# Design review: a minibinder against the small subunit of molybdopterin synthase

The target was the small subunit of molybdopterin synthase, an enzyme of molybdenum cofactor biosynthesis.

Target sequence: MATVNFLGPINKKSISVTCSSLKELKEFLSEDKDLKEWLSLCAVAVNDKIVSSLDIKLKDDDVVNLLPPVSGG

Starting binder, 86 residues: SYLSKKAKKKKLKVAKEAILYKVLLGKIKKVARFAKRLFGLSDKEFDEMTKNAEKDLAEFLKNASPDQLEVFEAMKRVIAREIADQ

Predicted starting complex, target first:
């Protein structure tokens, strides 16, 4: 299972998921309206490496960090 | 179009914050090039966003909340990983 961390002002507890790709993860998280809005603002890192494709496959023990903007404004 | 302008505006805001942390922490050309590629910034846009980087970082750290520091520390790990992958 992969771990998903919601950093900073997102203020949600980490979860474990069985999604096989970032596309599946995005679809799953988008069911929560608050998270859907955050997803449009966040950079996504998998194992501390920024990713730009939803085709990235997720493996067991992968760590997904959602990195929101944190400056005022 | 209007939606394109809004999306670009949000992208630039996020890029400024990410670039500030990455560039100032590392001050490494490889990290800056990575950030420009990631956020689709021209050299001019990047230079403008970072021209006061040391002052902006000092202000951020002076006033940072625990939430802001958590994201900052995560960005430091991203920068370290990018450097290690070089």
């Amino acid at each position: 299972m992969a771990t998903v961390n919601f950093l900073g002002p997102i203020n949600k507890k980490s979860i474990s998921v069985t999604c096989s790709s970032l596309k599946e993860l995005k679809e799953f998280l988008s069911e929560d309206k608050d998270l859907k809005e955050w997803l449009s603002l966040c950079a996504v890192a998998v194992n501390d490496k920024i990713v730009s494709s939803l085709d990235i496959k997720l493996k067991d023990d992968d760590v997904v960090n959602l990195l929101p903007p944190v400056s005022g404004g | 179009s209007y939606l394109s302008k809004k999306a670009k505006k949000k992208k630039l805001k996020v890029a400024k914050e990410a670039i500030l942390y990455k560039v100032l922490l590392g001050k490494i050309k490889k990290v800056a090039r990575f950030a420009k590629r990631l956020f689709g910034l021209s050299d001019k846009e990047f230079d403008e966003m970072t021209k006061n980087a040391e002052k902006d970082l000092a202000e951020f750290l002076k006033n940072a909340s625990p939430d802001q520091l958590e994201v900052f520390e995560a960005m430091k790990r991203v920068i370290a990983r990018e450097i290690a992958d070089q």

The site combined nonpolar side chains, including target L7, L41, I50, L67, P68 and V70, with a charged loop bearing target D48 and K49. The helical binder met it mainly through helix 5, with support from helices 1, 2 and 4.

Each design was compared with the parent sequence, meaning the best one up to that point. All structures and binding changes were computed predictions, and none was checked by experiment.

## 1. K10->R

K10->R, in binder helix 1, was predicted to be harmless. Arginine lay against target L41 as lysine had, while binder F60 lost touch with target V70. The two long, positive side chains appeared interchangeable here, and the parent sequence was kept.

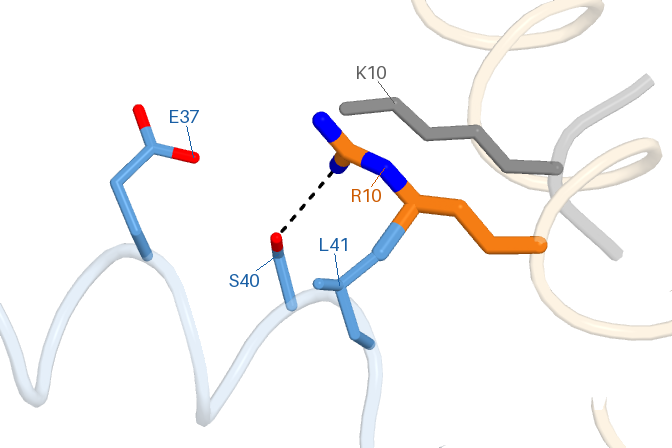
K10->R near target E37, S40 and L41, with the old side chain gray, the new one orange and target residues blue. Each close-up shows one of several predicted models, with close polar atoms joined by dashes; the text goes by what most predictions agree on, which may be fewer bonds.

## 2. R81->Y

The helix 5 substitution R81->Y was predicted to weaken binding and was dropped. Arginine had hydrogen-bonded to the backbone of target N47 and rested along D48 and K49. The variant could not be placed reliably, so it is only an inference that a rigid, neutral ring suited this polar loop less well.

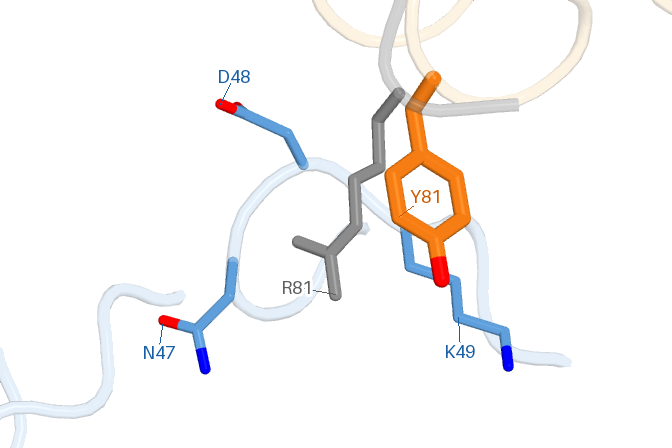
R81->Y beside target N47, D48 and K49.

## 3. V71->I and R77->N

Together, V71->I and R77->N in helix 5 were inferior by the score. Binder V71 had nestled among target L7, P68 and V70, and binder R77 had formed a salt bridge with target D48. No dependable pose emerged for the variant. Crowding by isoleucine or loss of the positive charge could have been responsible, and neither substitution was retained.

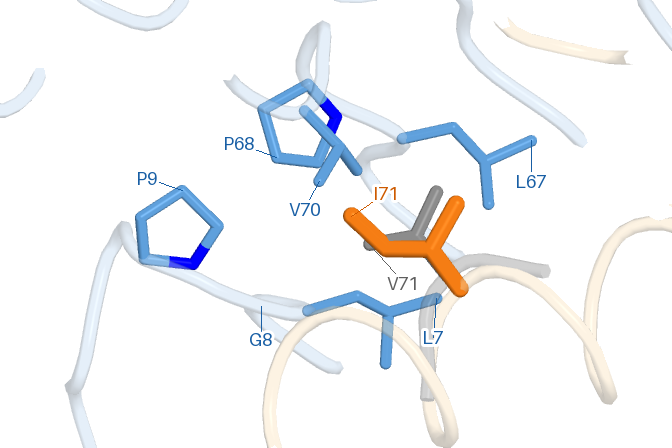
V71->I among target L7, P68, V70 and their neighbors.

## 4. M75->W

M75->W, in helix 5, was predicted to strengthen binding. Methionine had reached only target L67, whereas tryptophan spanned A43, I50 and L67. Binder A74 also came against target L67. The broad indole ring probably covered this nonpolar patch more completely, and the design became the parent sequence.

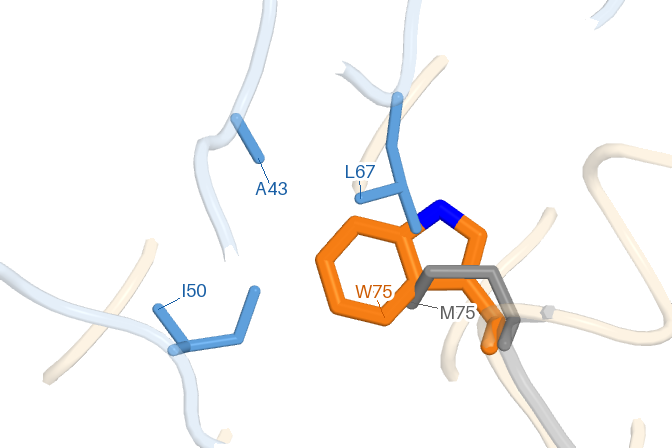
M75->W with target A43, I50 and L67.

## 5. W75->F

At the same position, W75->F was predicted to diminish binding greatly. Phenylalanine kept target L67 but missed A43 and I50. The binder shifted, separating its A74 from target L67 and its R81 from target K49. Aromatic character alone was apparently insufficient without the reach of the larger ring, so W75 stayed.

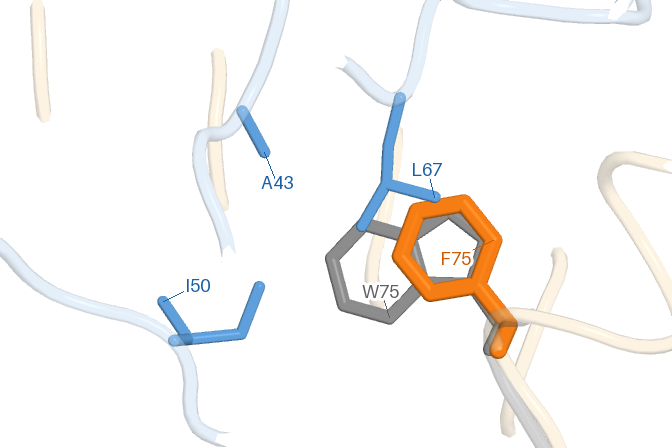
W75->F with target A43, I50 and L67.

## 6. V78->T

The design carrying V78->T in helix 5 was far inferior by the score and was set aside. Valine had touched target D48 and I50, while threonine kept only I50. Binder L38, Q68 and A74 lost their respective contacts with target I50, V70 and L67, although binder W75 gained contact with target V70 and a hydrogen bond to the target P68 backbone. Since threonine is about the size of valine, the likely cost was placing a hydroxyl against a nonpolar surface.

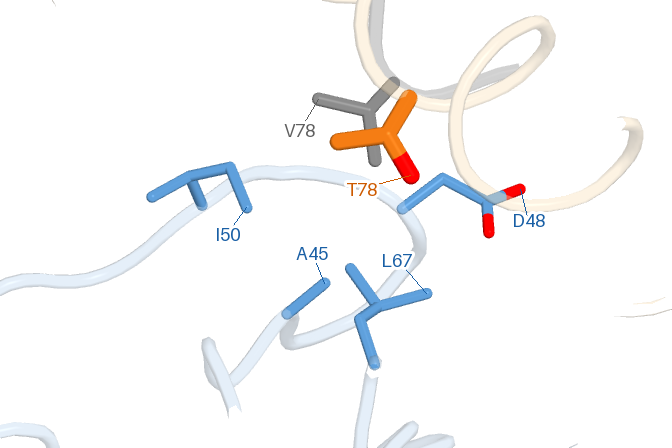
V78->T near target A45, D48, I50 and L67.

## 7. Q68->I

With Q68->I in helix 5, the binder was predicted to bind more weakly. Either side chain touched target V70. Elsewhere, binder E17 settled against target S71 and binder L38 left target I50. These changes did not clearly explain the result, but a more hydrophobic neighbor for target V70 brought no advantage, and Q68 remained.

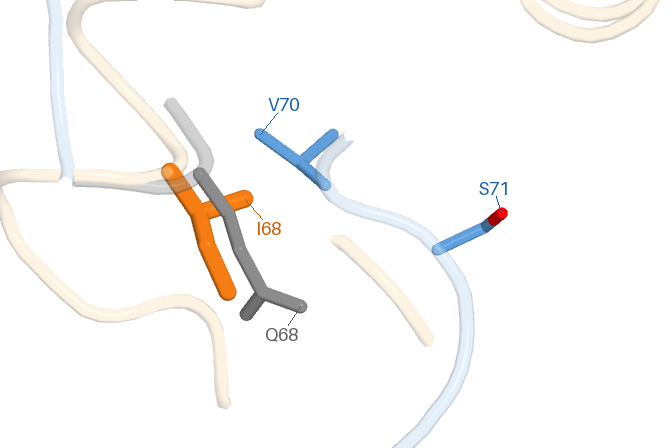
Q68->I beside target V70 and S71.

## 8. V14->K and L38->A

Combining V14->K in helix 1 with L38->A in helix 2 was predicted to be harmful. Binder V14 had met target P69 and binder L38 had met target I50, but neither replacement held a lasting contact. The pose moved, and binder Q68 and A74 parted from target V70 and L67, respectively. Both substitutions removed nonpolar contact, so either could have mattered, and both were discarded.

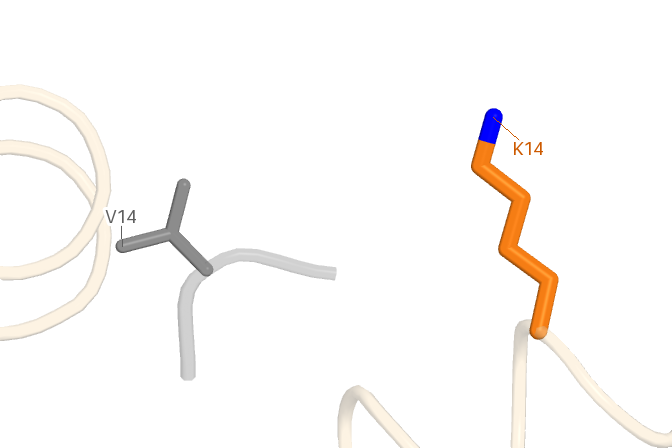
V14->K, with the old binder laid onto the new pose and no target residue near enough to draw.

## 9. E17->Y and D67->S

E17->Y in helix 1 and D67->S in helix 5 were jointly predicted to be harmless. Tyrosine gave up glutamate's hydrogen bonding to the backbone of target V70 and S71. Serine stayed against target G8 but lost P9. Those interactions therefore seemed dispensable, though the parent sequence was left as it was.

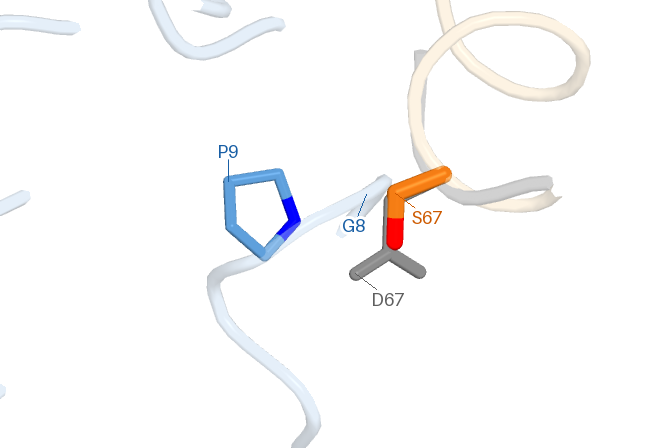
D67->S next to target G8 and P9.

## 10. K13->H and L38->I

The pairing of K13->H in helix 1 with L38->I in helix 2 was superior by the score. Lysine had grazed target S71, and histidine only brushed V70. Isoleucine leaned on target I50 as leucine had. Its different branching may have fitted better, but the contacts did not explain the gain or single out either substitution. Both entered the parent sequence.

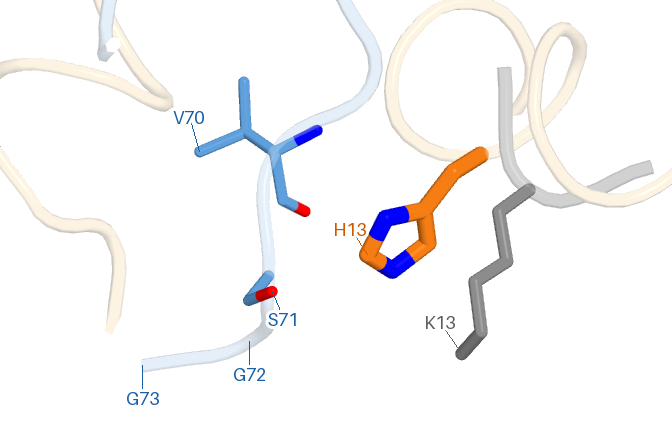
K13->H near target V70, S71, G72 and G73.

## 11. K10->W and V78->W

Introducing K10->W in helix 1 and V78->W in helix 5 was predicted to weaken binding sharply. Binder K10 had only skimmed target L41 and P69, while binder V78 had sat against target D48 and I50. The variant's placement was uncertain. Too much bulk at binder position 78 was a plausible cause, although its effect was not isolated, and the pair was rejected.

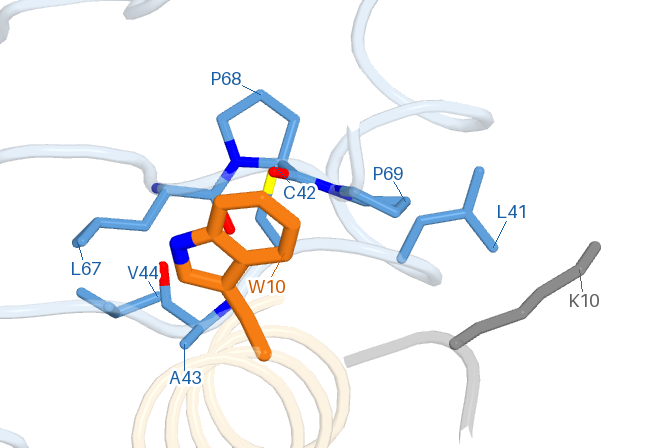
K10->W, with the variant laid onto the earlier design's pose, near target L41, C42, A43 and P69.

## 12. R81->K

R81->K in helix 5 was level with the parent sequence by the score and was not adopted. Lysine still lay along target D48 and K49 but lacked the hydrogen bond to the N47 backbone. Taken with the tyrosine result, this suggested that a flexible, positive side chain mattered more than that particular bond.

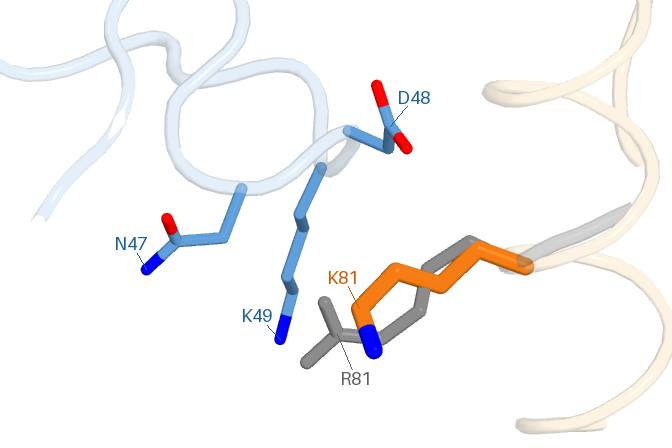
R81->K beside target N47, D48 and K49.

## 13. R37->K

In helix 2, R37->K was predicted to leave binding about the same. Neither residue engaged the target consistently, and the positive charge was conserved. A salt bridge appeared between binder D85 and target K49 without evident benefit, so R37 was kept.

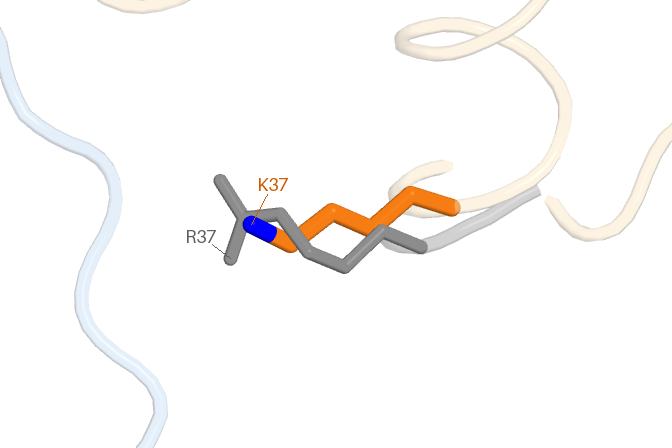
R37->K, with no target residue close enough to be shown.

## 14. S65->A and E70->Q

S65->A, in the loop before helix 5, and E70->Q, within that helix, were together predicted to be very harmful. Binder position 65 had no stable target contact in either form. Glutamine preserved glutamate's contact with target L7 and its hydrogen bond to the G8 backbone. However, binder D67 lost target P9, and binder A74 lost target L67.

These modest changes did not account for so large a drop. Altered charge or a less stable start to the helix were both possible, and neither substitution went forward.

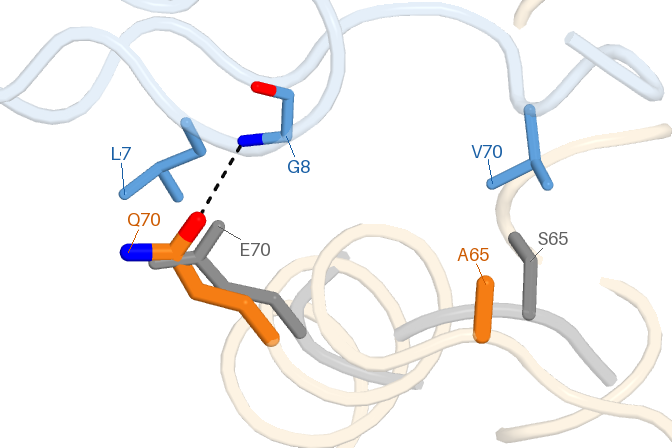
E70->Q and S65->A, shown with target L7, G8 and V70.

## 15. H13->W

The helix 1 substitution H13->W was predicted to be harmless. Histidine's light touch on target V70 gave way to tryptophan resting on the terminal G73. A probably mobile glycine may have offered the large ring little to bury, and H13 stayed.

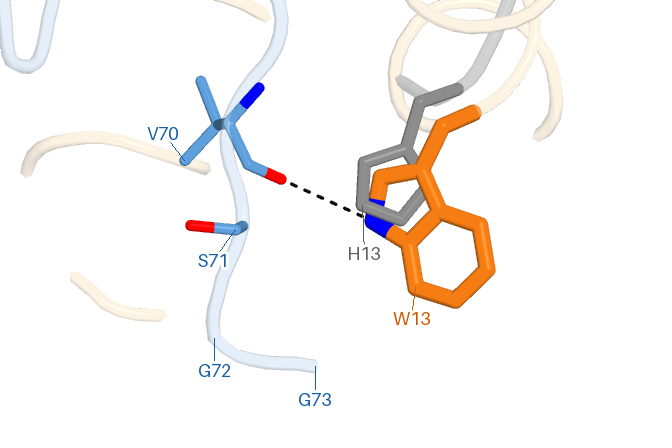
H13->W alongside target V70, S71, G72 and G73.

## 16. N63->G

N63->G in helix 4 made no clear difference by the score. Neither asparagine nor glycine kept up any contact with the target. Glycine often destabilizes helices, but no penalty was apparent here. The parent sequence was unchanged.

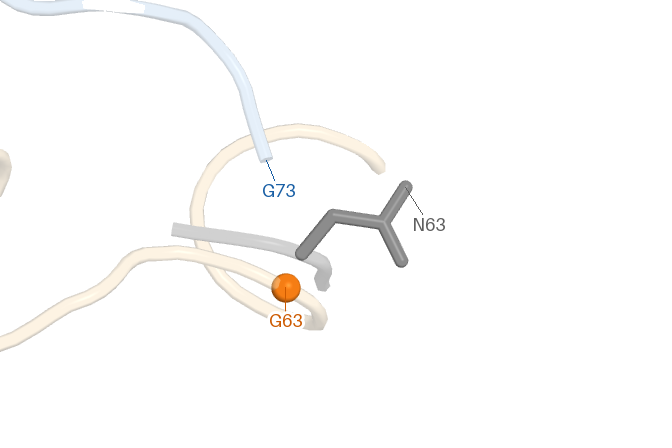
N63->G, shown with target G73.

## 17. K11->L

K11->L in helix 1 was predicted to boost binding greatly. Lysine had lain against target L41 and C42, whereas leucine tucked against A43, P68 and P69. Binder Y2 also gained contacts with target V44 and V51 and a hydrogen bond to the V44 backbone.

Replacing a charge with a hydrocarbon side chain probably suited this alanine and proline surface, and it may have helped the binder's N-terminus settle. This design became the parent sequence.

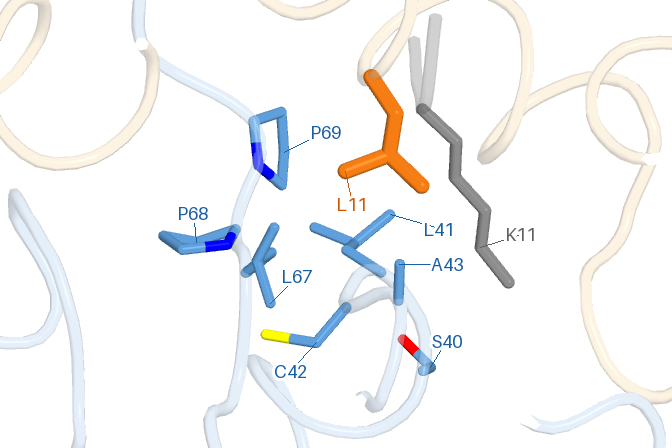
K11->L among target L41, C42, A43, P68 and P69.

## 18. L11->I

After L11->I, the binder was predicted to bind about as tightly as before. Isoleucine retained target A43 and P69, lost P68, and picked up L41 and C42. The patch seemed to accept either branched, nonpolar shape, and leucine was retained.

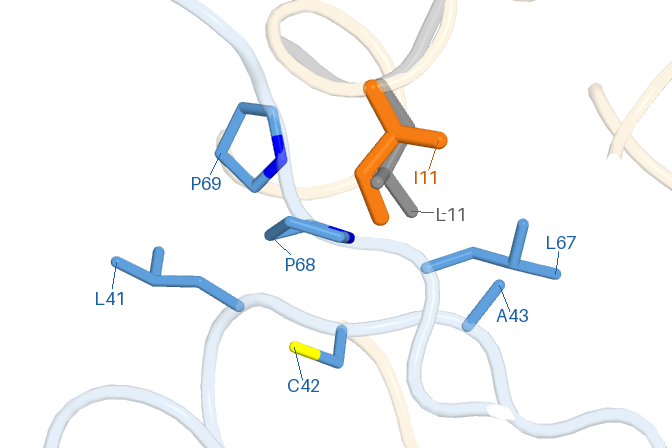
L11->I among target L41, C42, A43, P68 and P69.

## 19. L3->F and W75->T

The design with L3->F in the N-terminal loop and W75->T in helix 5 was far inferior by the score and was not kept. Binder position 3 moved from target C42 and A43 to V51, while threonine lost target A43 and I50 and scarcely reached L67. In the shifted pose, binder L11 met target I50, but binder Y2 lost its hold on target V44 and V51. Removing the indole was a likely contributor, given W75->F, though the share due to L3->F was unknown.

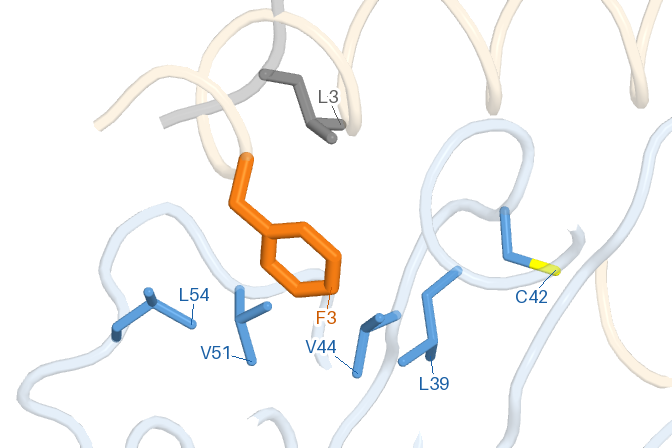
L3->F, with the old binder laid onto the new pose, near target C42, V44, V51 and L54.

## The resulting binder

Design 17 was the best overall, carrying K11->L, K13->H, L38->I and M75->W. It was far superior to the start by the score, and its interface was predicted with confidence.

Final sequence: SYLSKKAKKKLLHVAKEAILYKVLLGKIKKVARFAKRIFGLSDKEFDEMTKNAEKDLAEFLKNASPDQLEVFEAWKRVIAREIADQ

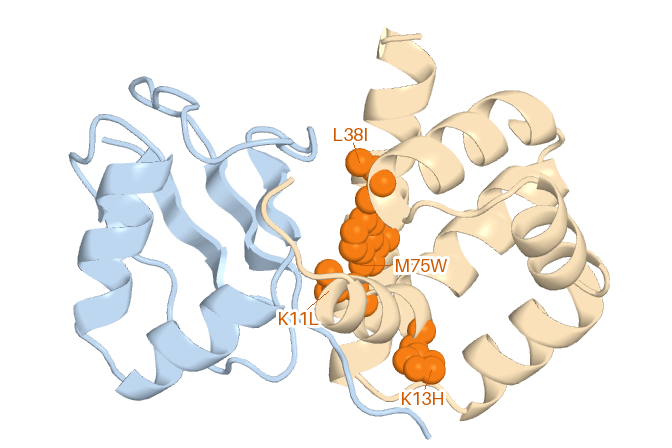
The whole final complex, with the target pale blue, the binder pale orange and side chains that differ from the start as orange spheres.

## What this target wants from a binder

The predictions favored well-fitted nonpolar side chains around target A43. The clearest cases were tryptophan at binder position 75, spanning target A43, I50 and L67, and leucine or isoleucine at binder position 11, against target A43 and P69. Beside target I50, they preferred valine at binder position 78, supported by a branched hydrophobic residue at binder position 38.

Around this core, the modelled interface placed binder V71 among target L7, P68 and V70, and binder Y2 along target V44 and V51 through L54, though neither was varied alone. Near target D48, the predictions favored arginine or lysine at binder position 81, with binder R77 supplying a salt bridge.

The single substitutions to avoid, by these predictions, were a smaller ring at binder position 75, a hydroxyl at 78, tyrosine at 81 and isoleucine at 68. The unfavorable pairs also argued for caution with bulk at binder position 78, loss of nonpolar contact at 14 and 38, and removal of charge at 70 or 77, although their individual effects remained unresolved.